The target is an oxidoreductase molybdopterin-binding domain-containing protein from Weeksellaceae.

Target sequence: MKKIQILIFLFVFSSAFSQSDFKLKVSGDVLHPLEFTLSDLSKLKHKNASLKDKDGNTHIYSGIALQDILLKAGVPSGKELHGENLSKYLLVKCTDGYQVLFSLAELDPSIADKNIIIADSVDGKPLPDAKGPLRIVAEGEKKPARSPYQVAALVIGKINK

Starting minibinder sequence: DDEDDDERAEKRRKKQWKHLAKLVELYIEENPDGPLAEKARELREKVAEARKNGDSQEAAEALFEAAFVLMLGDEGALEKALKVYRKLLAQ

Co-folded model of the target and the binder:
Amino acid sequence: MKKIQILIFLFVFSSAFSQSDFKLKVSGDVLHPLEFTLSDLSKLKHKNASLKDKDGNTHIYSGIALQDILLKAGVPSGKELHGENLSKYLLVKCTDGYQVLFSLAELDPSIADKNIIIADSVDGKPLPDAKGPLRIVAEGEKKPARSPYQVAALVIGKINK
Amino acid sequence: DDEDDDERAEKRRKKQWKHLAKLVELYIEENPDGPLAEKARELREKVAEARKNGDSQEAAEALFEAAFVLMLGDEGALEKALKVYRKLLAQ
């Protein structure tokens, strides 16, 4: 019977396509809503950030500065980050419903000296399947509560008065 | 209300043009001698022409796509995005 060979061939193709369907969505109060594939993100400039994980060890994450992603979507930065723009925020949404919030100011190197990345690798390897494909790494915080796994969306909002 | 919607759309388009010009300029500053530097400078000129001419929202989005794929280093996608832009100008 030739069904076994056909089944193996189809299984390989199905796995490859399923793993490549992920997109990071950037939306909300932005000039240019964006969607990034993992391949898109891999081509952007990467930097390192370290984090002490639950295993008690420090791990080196690699990813894109979160501000660099927001800049591409037209989020105010640098000289534009004044007045009403200072009350704007980034809401990070994860696939399991977890959410964390950053001010635009704390993400902007013209205002704060923080290293906050969206990471696609840890210690030179992709993130584990159960936790990937993307993690926020907010380096230097005493708790990793704002360094969530399974990031799916970045949403810009503002506080209304 | 219709005039207010048009005014808001025009303000947004002006901000989009300004931001697009900023993105292309930042790329050139970071990659002055890279393999796509000449194409990046050509894109800068096209953005400047489009801003001067008051080109449409669709033209802005086509040039933004070009800037996006430029940042990815994808020369083939850049040529495709510029081809889309040129088609919009011919309409």

Every structure and binding effect described here is computed, and none is measured.

The first mutant is L20I+M71I. In the binder, L20 on helix 1 has no lasting contact with the target, and M71 on helix 3 lies against target K72. Predicted affinity rises, and this becomes the parent sequence. I20 now meets target H32, while I71 only brushes target L44 and K72, and binder L23 loses K72. The new contact at H32 may supply the gain, but the swaps are not tested separately.

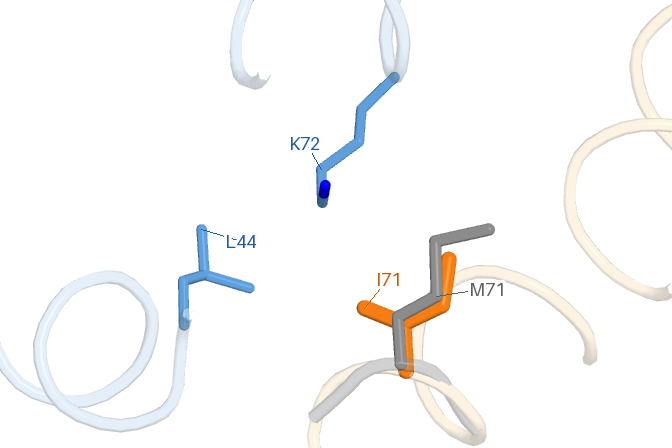
M71I beside target L44 and K72, with the old side chain gray, the new one orange and target residues blue. Dashes in these pictures mark polar contacts in a single prediction; the text goes by what most predictions agree on, which may be fewer bonds.

D1S+F68M changes the binder's N-terminal residue, which has no steady partner, and a helix 3 ring resting on target strand residues L34 and F36. The mutant is superior by the score, and both swaps are kept. M68 holds both contacts and adds target K72, which binder L23 also regains; S1 stays free. A flexible methionine plausibly spans this surface better than a rigid ring.

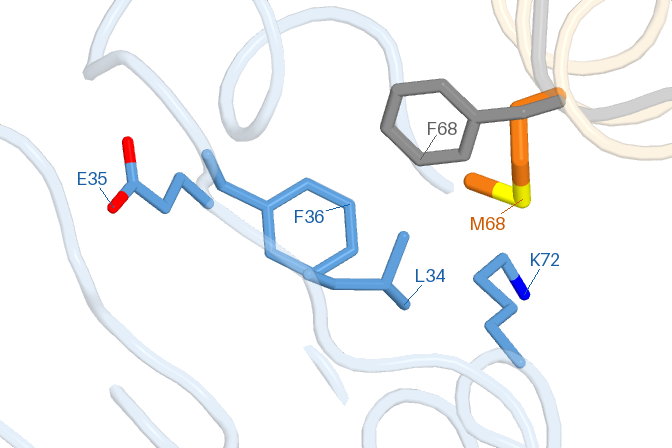
F68M with target L34, E35, F36 and K72.

R12W+L23Y puts two aromatics on helix 1. Binder R12 hydrogen-bonds to the backbone of target V30 and L31 and leans on L31, while L23 touches target K72. Predicted affinity falls sharply. The binder can no longer be placed reliably on the target, so there are no contacts to tell us which swap is responsible.

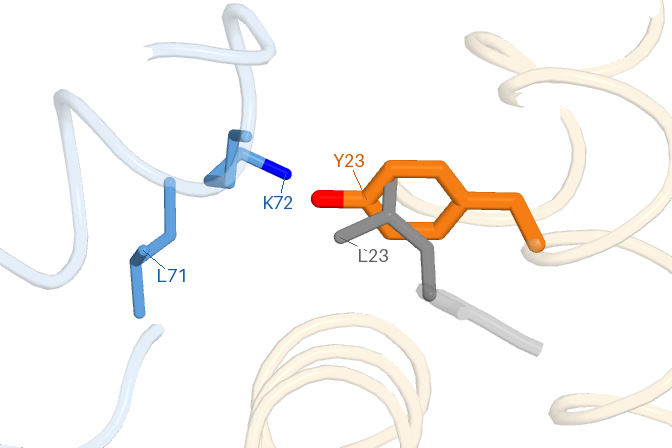
L23Y near target L71 and K72.

In L36N+F64Y, binder L36 is a loop residue without a regular target contact, and F64 on helix 3 sits against target H32 and L34. This mutant is expected to be a weaker binder and is set aside. Y64 keeps both contacts and adds a hydrogen bond to the backbone of target K72, so the contacts do not explain the loss. Desolvating the hydroxyl or altering the binder's loop could carry a cost.

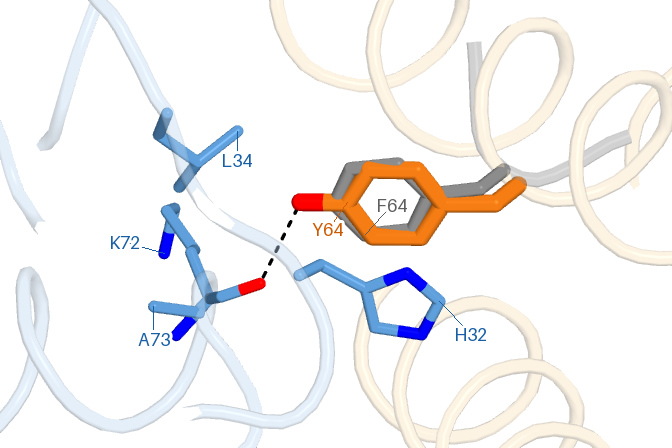
F64Y among target H32, L34, K72 and A73.

L23Y+L26I alters successive turns of helix 1, where L23 contacts target K72 and L26 grazes target L71. It is far inferior by the score, with no dependable bound arrangement. Both mutants containing Y23 have now behaved this way, suggesting that tyrosine fits poorly beside the target helix, although each carries a second swap.

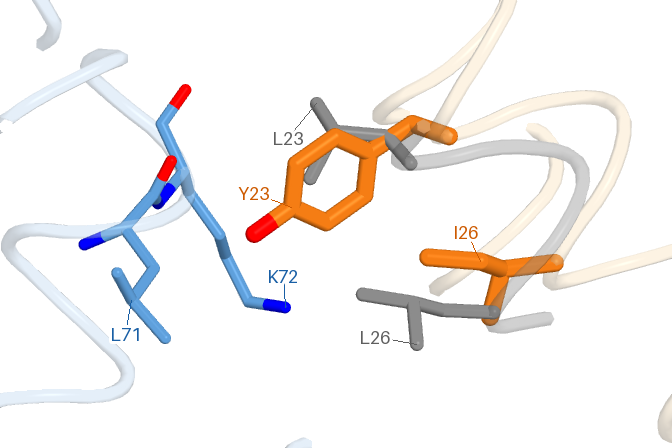
L23Y+L26I alongside target L71 and K72.

Next comes R8E+R12F+V69A+L78V. Of these binder residues, only R12 steadily engages the target, through its hydrogen bonds to the V30 and L31 backbone and its packing against L31. Predicted affinity rises, and all four swaps enter the parent sequence. F12 gives up the hydrogen bonds but still covers target L31, and the other three remain off the interface. Binder H19 loses target H32, and L23 loses target K72. Nonpolar cover for L31 may be all that position 12 needs, though the gain could also come from changes within the binder.

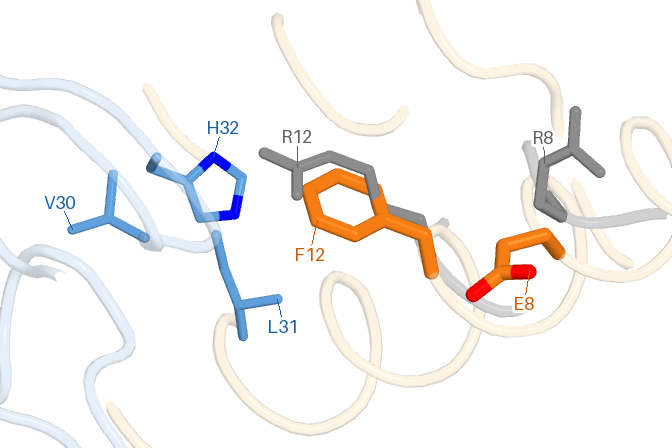
R12F and R8E with target V30, L31 and H32.

H19M+F64W involves both contact helices. Binder H19 nestles against target L31, L71, K72 and G74, hydrogen-bonding to the backbone of the latter three, and F64 touches target H32 and L34. The result is expected to be a much weaker binder. M19 contacts target L31, H32 and G74 without any hydrogen bond. W64 keeps its neighbors, adds target K72 and bonds to H32. Meanwhile, binder Q16 shifts its hydrogen bond from the target L31 backbone to H32, and I20 loses H32. The lost backbone bonds probably outweigh whatever the indole adds.

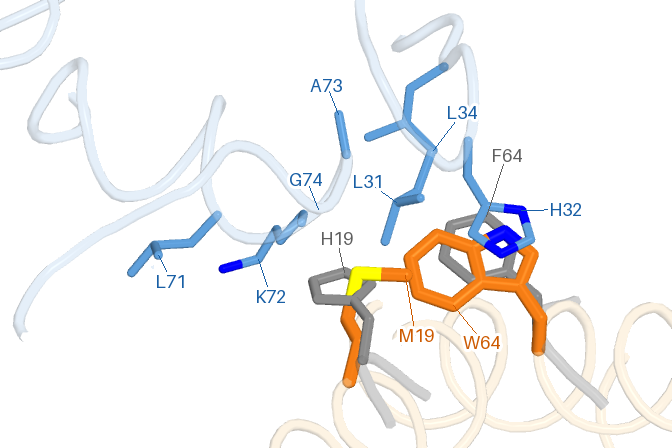
H19M+F64W amid target L31, H32, L34 and L71 through G74.

In Q16M+M68S, the original Q16 on helix 1 bonds to the backbone of target L31 and touches L31 and H32, while M68 spans target L34, F36 and K72. Predicted affinity falls steeply, and the model gives no trustworthy complex. Either swap could do this, since methionine cannot replace the amide's hydrogen bond and serine is probably too short to cover the strand.

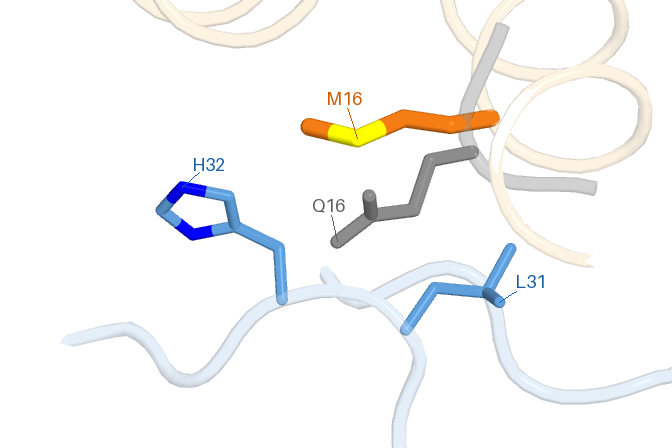
Q16M next to target L31 and H32.

Q16Y+M68Q replaces the same pair, the glutamine on the target's L31 loop and the methionine over its strand. By the score, it is greatly inferior. Y16 still touches target L31 and H32, but bonds to H32 instead of the L31 backbone, and Q68 only skims target L34 and F36. Binder K22 picks up target L71 as H19 loses its packing there, and I20 leaves target H32. Glutamine is about as long as methionine, which hints that position 68 needs nonpolar character as well as reach.

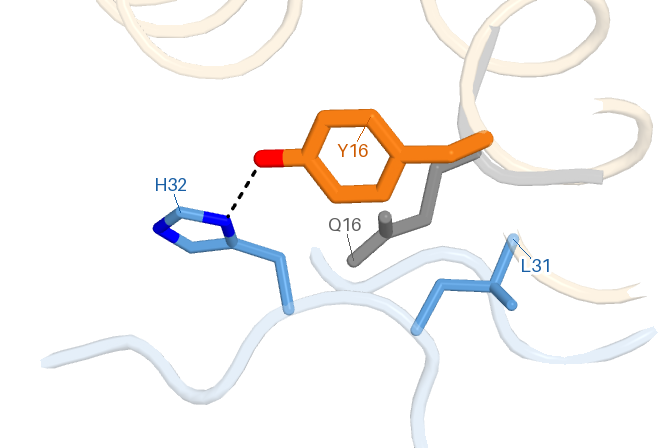
Q16Y with target L31 and H32.

L26E+D55G+A69S+L82I lies mostly outside the interface: binder L26 lightly touches target L71, and the others have no persistent target contact. Predicted affinity falls a long way, and the binding geometry becomes uncertain. Contacts offer little explanation, though polar residues at 26 and 69 might disturb the packing of the binder's own helices.

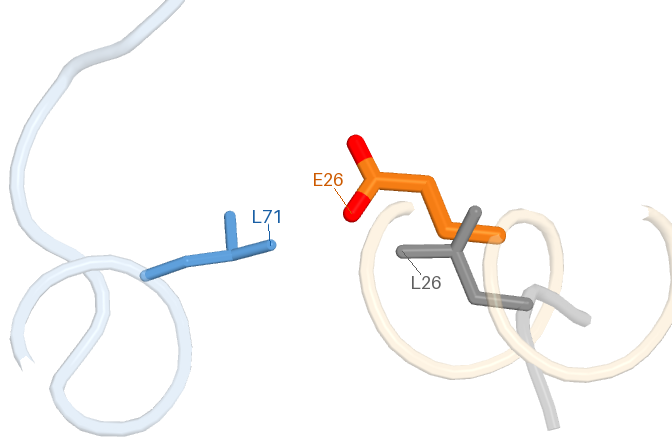
L26E near target L71, with the mutant laid onto the parent's pose.

With I20T+F64H, two binder residues that share target H32 become more polar; F64 also contacts target L34. Predicted affinity is essentially unchanged, and the parent sequence stays. T20 makes only glancing contact with H32. H64 keeps H32, loses L34 and bonds to the backbone of target K72, while binder L23 regains K72. The new interactions may roughly repay the lost packing.

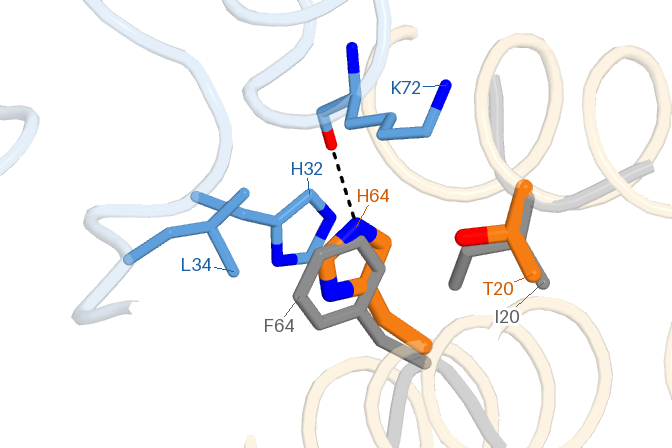
I20T+F64H around target H32, L34 and K72.

Q16I+H19Y exchanges the binder residues that hydrogen-bond to the target's main chain, Q16 at L31 and H19 at L71, K72 and G74. This is expected to be a far weaker binder, and no convincing placement emerges. Isoleucine has no side-chain donor, and tyrosine holds its donor much farther out than histidine does, so both attachments are probably lost.

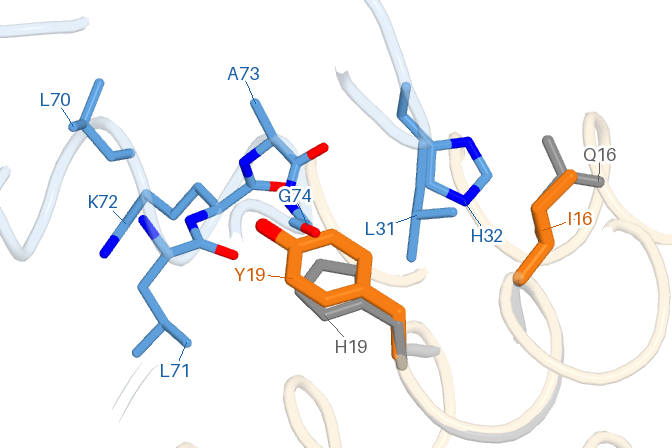
Q16I+H19Y laid onto the parent's pose, with target L31, H32 and L70 through G74.

I20M+M68R changes binder I20, which rests on target H32, and M68, which lies across target L34, F36 and K72. The mutant is inferior by the score, by a wide margin. M20 scarcely reaches H32, R68 retains only L34, and binder F64 loses L34. New contacts from binder L23 and I71 to target K72, and from binder L72 to target F36, apparently do not compensate. A positive charge is likely unwelcome between hydrophobic side chains and a lysine.

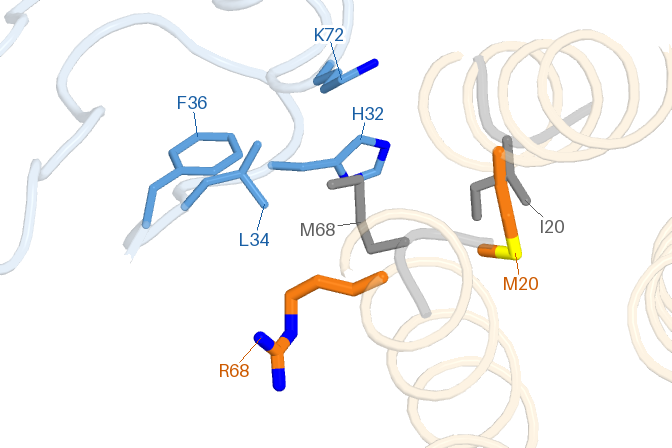
I20M+M68R facing target H32, L34, F36 and K72.

H19F+I20L replaces the histidine bonded to the target backbone at L71, K72 and G74, and returns its neighbor on target H32 to leucine. Predicted affinity falls heavily. F19 touches target L31, K72, A73 and G74 but makes no hydrogen bonds, and L20 again has no stable contact. Binder K15, Q16 and F64 lose their packing against target L31, H32 and L34, respectively. A ring alone seems insufficient at 19, although the reversion at 20 may share the cost.

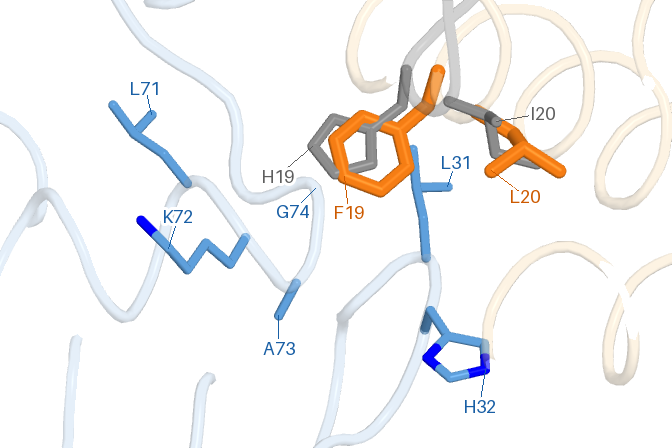
H19F+I20L with target L31, H32 and L71 through G74.

H19I+K22W+F64D+I71W takes in the same backbone-bonded histidine and the phenylalanine on target H32 and L34. It also changes two light contacts, binder K22 near target L71, S77 and E80, and binder I71 near target L44 and K72. The mutant is far inferior by the score, and its position on the target is unresolved. Losing H19 fits the earlier pattern, but a carboxylate beside target L34 or two bulky indoles could also contribute.

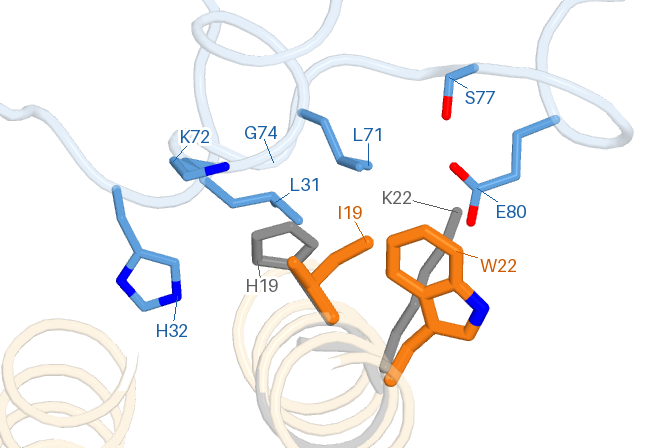
H19I and K22W laid onto the parent's pose, near target L31, L71, G74, S77 and E80.

In K15L+A60V, binder K15 on helix 1 lies along target L31, and A60 on helix 3 has no consistent contact. This mutant is expected to be a stronger binder and becomes the parent sequence. L15 stays on L31, V60 just reaches target H32, and binder L23 returns to target K72. Leucine is plausibly a better partner than lysine for the nonpolar L31, though V60 may help too.

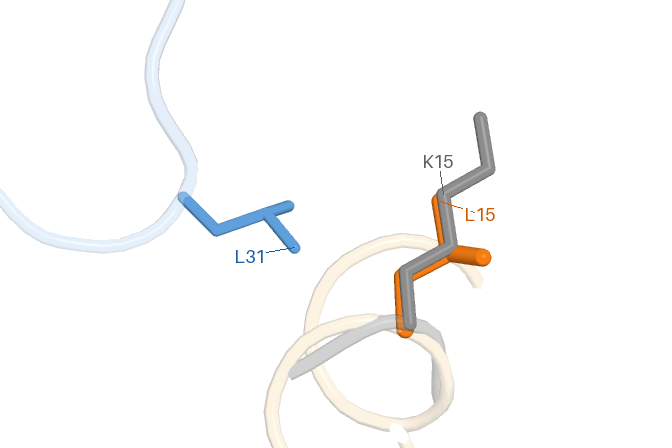
K15L beside target L31.

K22H+F64R alters binder K22, which in this parent hydrogen-bonds to target S77, and F64, still against target H32 and L34. Predicted affinity falls, so neither swap is kept. H22 loses the S77 bond and merely brushes target L71, R64 touches only H32, and binder L72 loses target L44. The missing bond and reduced hydrophobic contact may act together, since the earlier H64 mutant gives up L34 at no net cost.

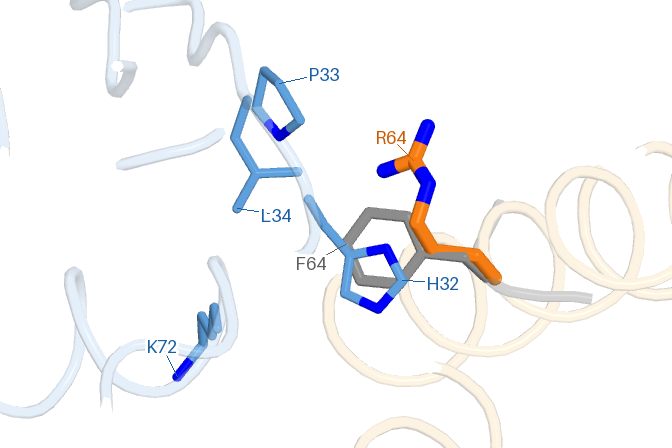
F64R with target H32, P33, L34 and K72.

The best design overall is the parent sequence established by K15L+A60V. It carries D1S+R8E+R12F+K15L+L20I+A60V+F68M+V69A+M71I+L78V, has a confidently modelled interface, and is expected to be a much stronger binder than the starting design.

Final sequence: SDEDDDEEAEKFRKLQWKHIAKLVELYIEENPDGPLAEKARELREKVAEARKNGDSQEAVEALFEAAMALILGDEGAVEKALKVYRKLLAQ

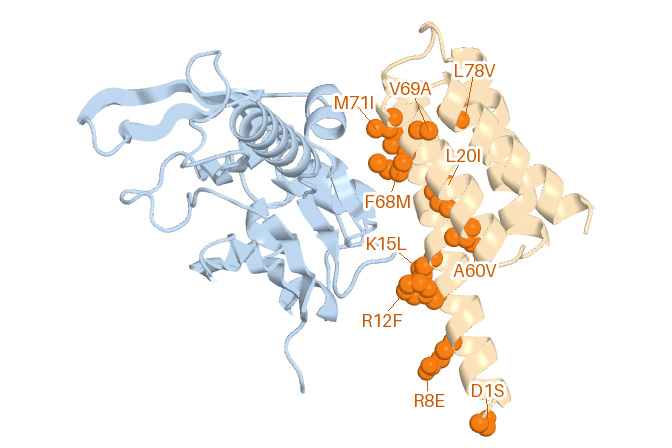
The whole final complex, with the target pale blue, the binder pale orange and side chains that differ from the start as orange spheres.

The predictions favor a binder that hydrogen-bonds to this target's backbone and surrounds those bonds with nonpolar packing. On helix 1, that means Q16 bonded to target L31 and H19 bonded to target L71 and G74. Every mutant replacing either is far inferior by the score, though always in company with other swaps. Around them, the favored residues are hydrophobic F12 and L15 over target L31, I20 against target H32, and L23 against target K72, with K22 reaching target S77.

On helix 3, the predictions favor F64 across target H32 and L34, a flexible, nonpolar M68 over target L34, F36 and K72, and L72 against target D40, K43 and L44. Histidine at 64 is tolerated alongside T20. They disfavor designs with tyrosine at 23, polar or charged residues at 68, or tyrosine, tryptophan or a charge at 64. An extra hydrogen bond elsewhere is no assurance of higher predicted affinity, particularly when the backbone bonds of Q16 or H19 are lost.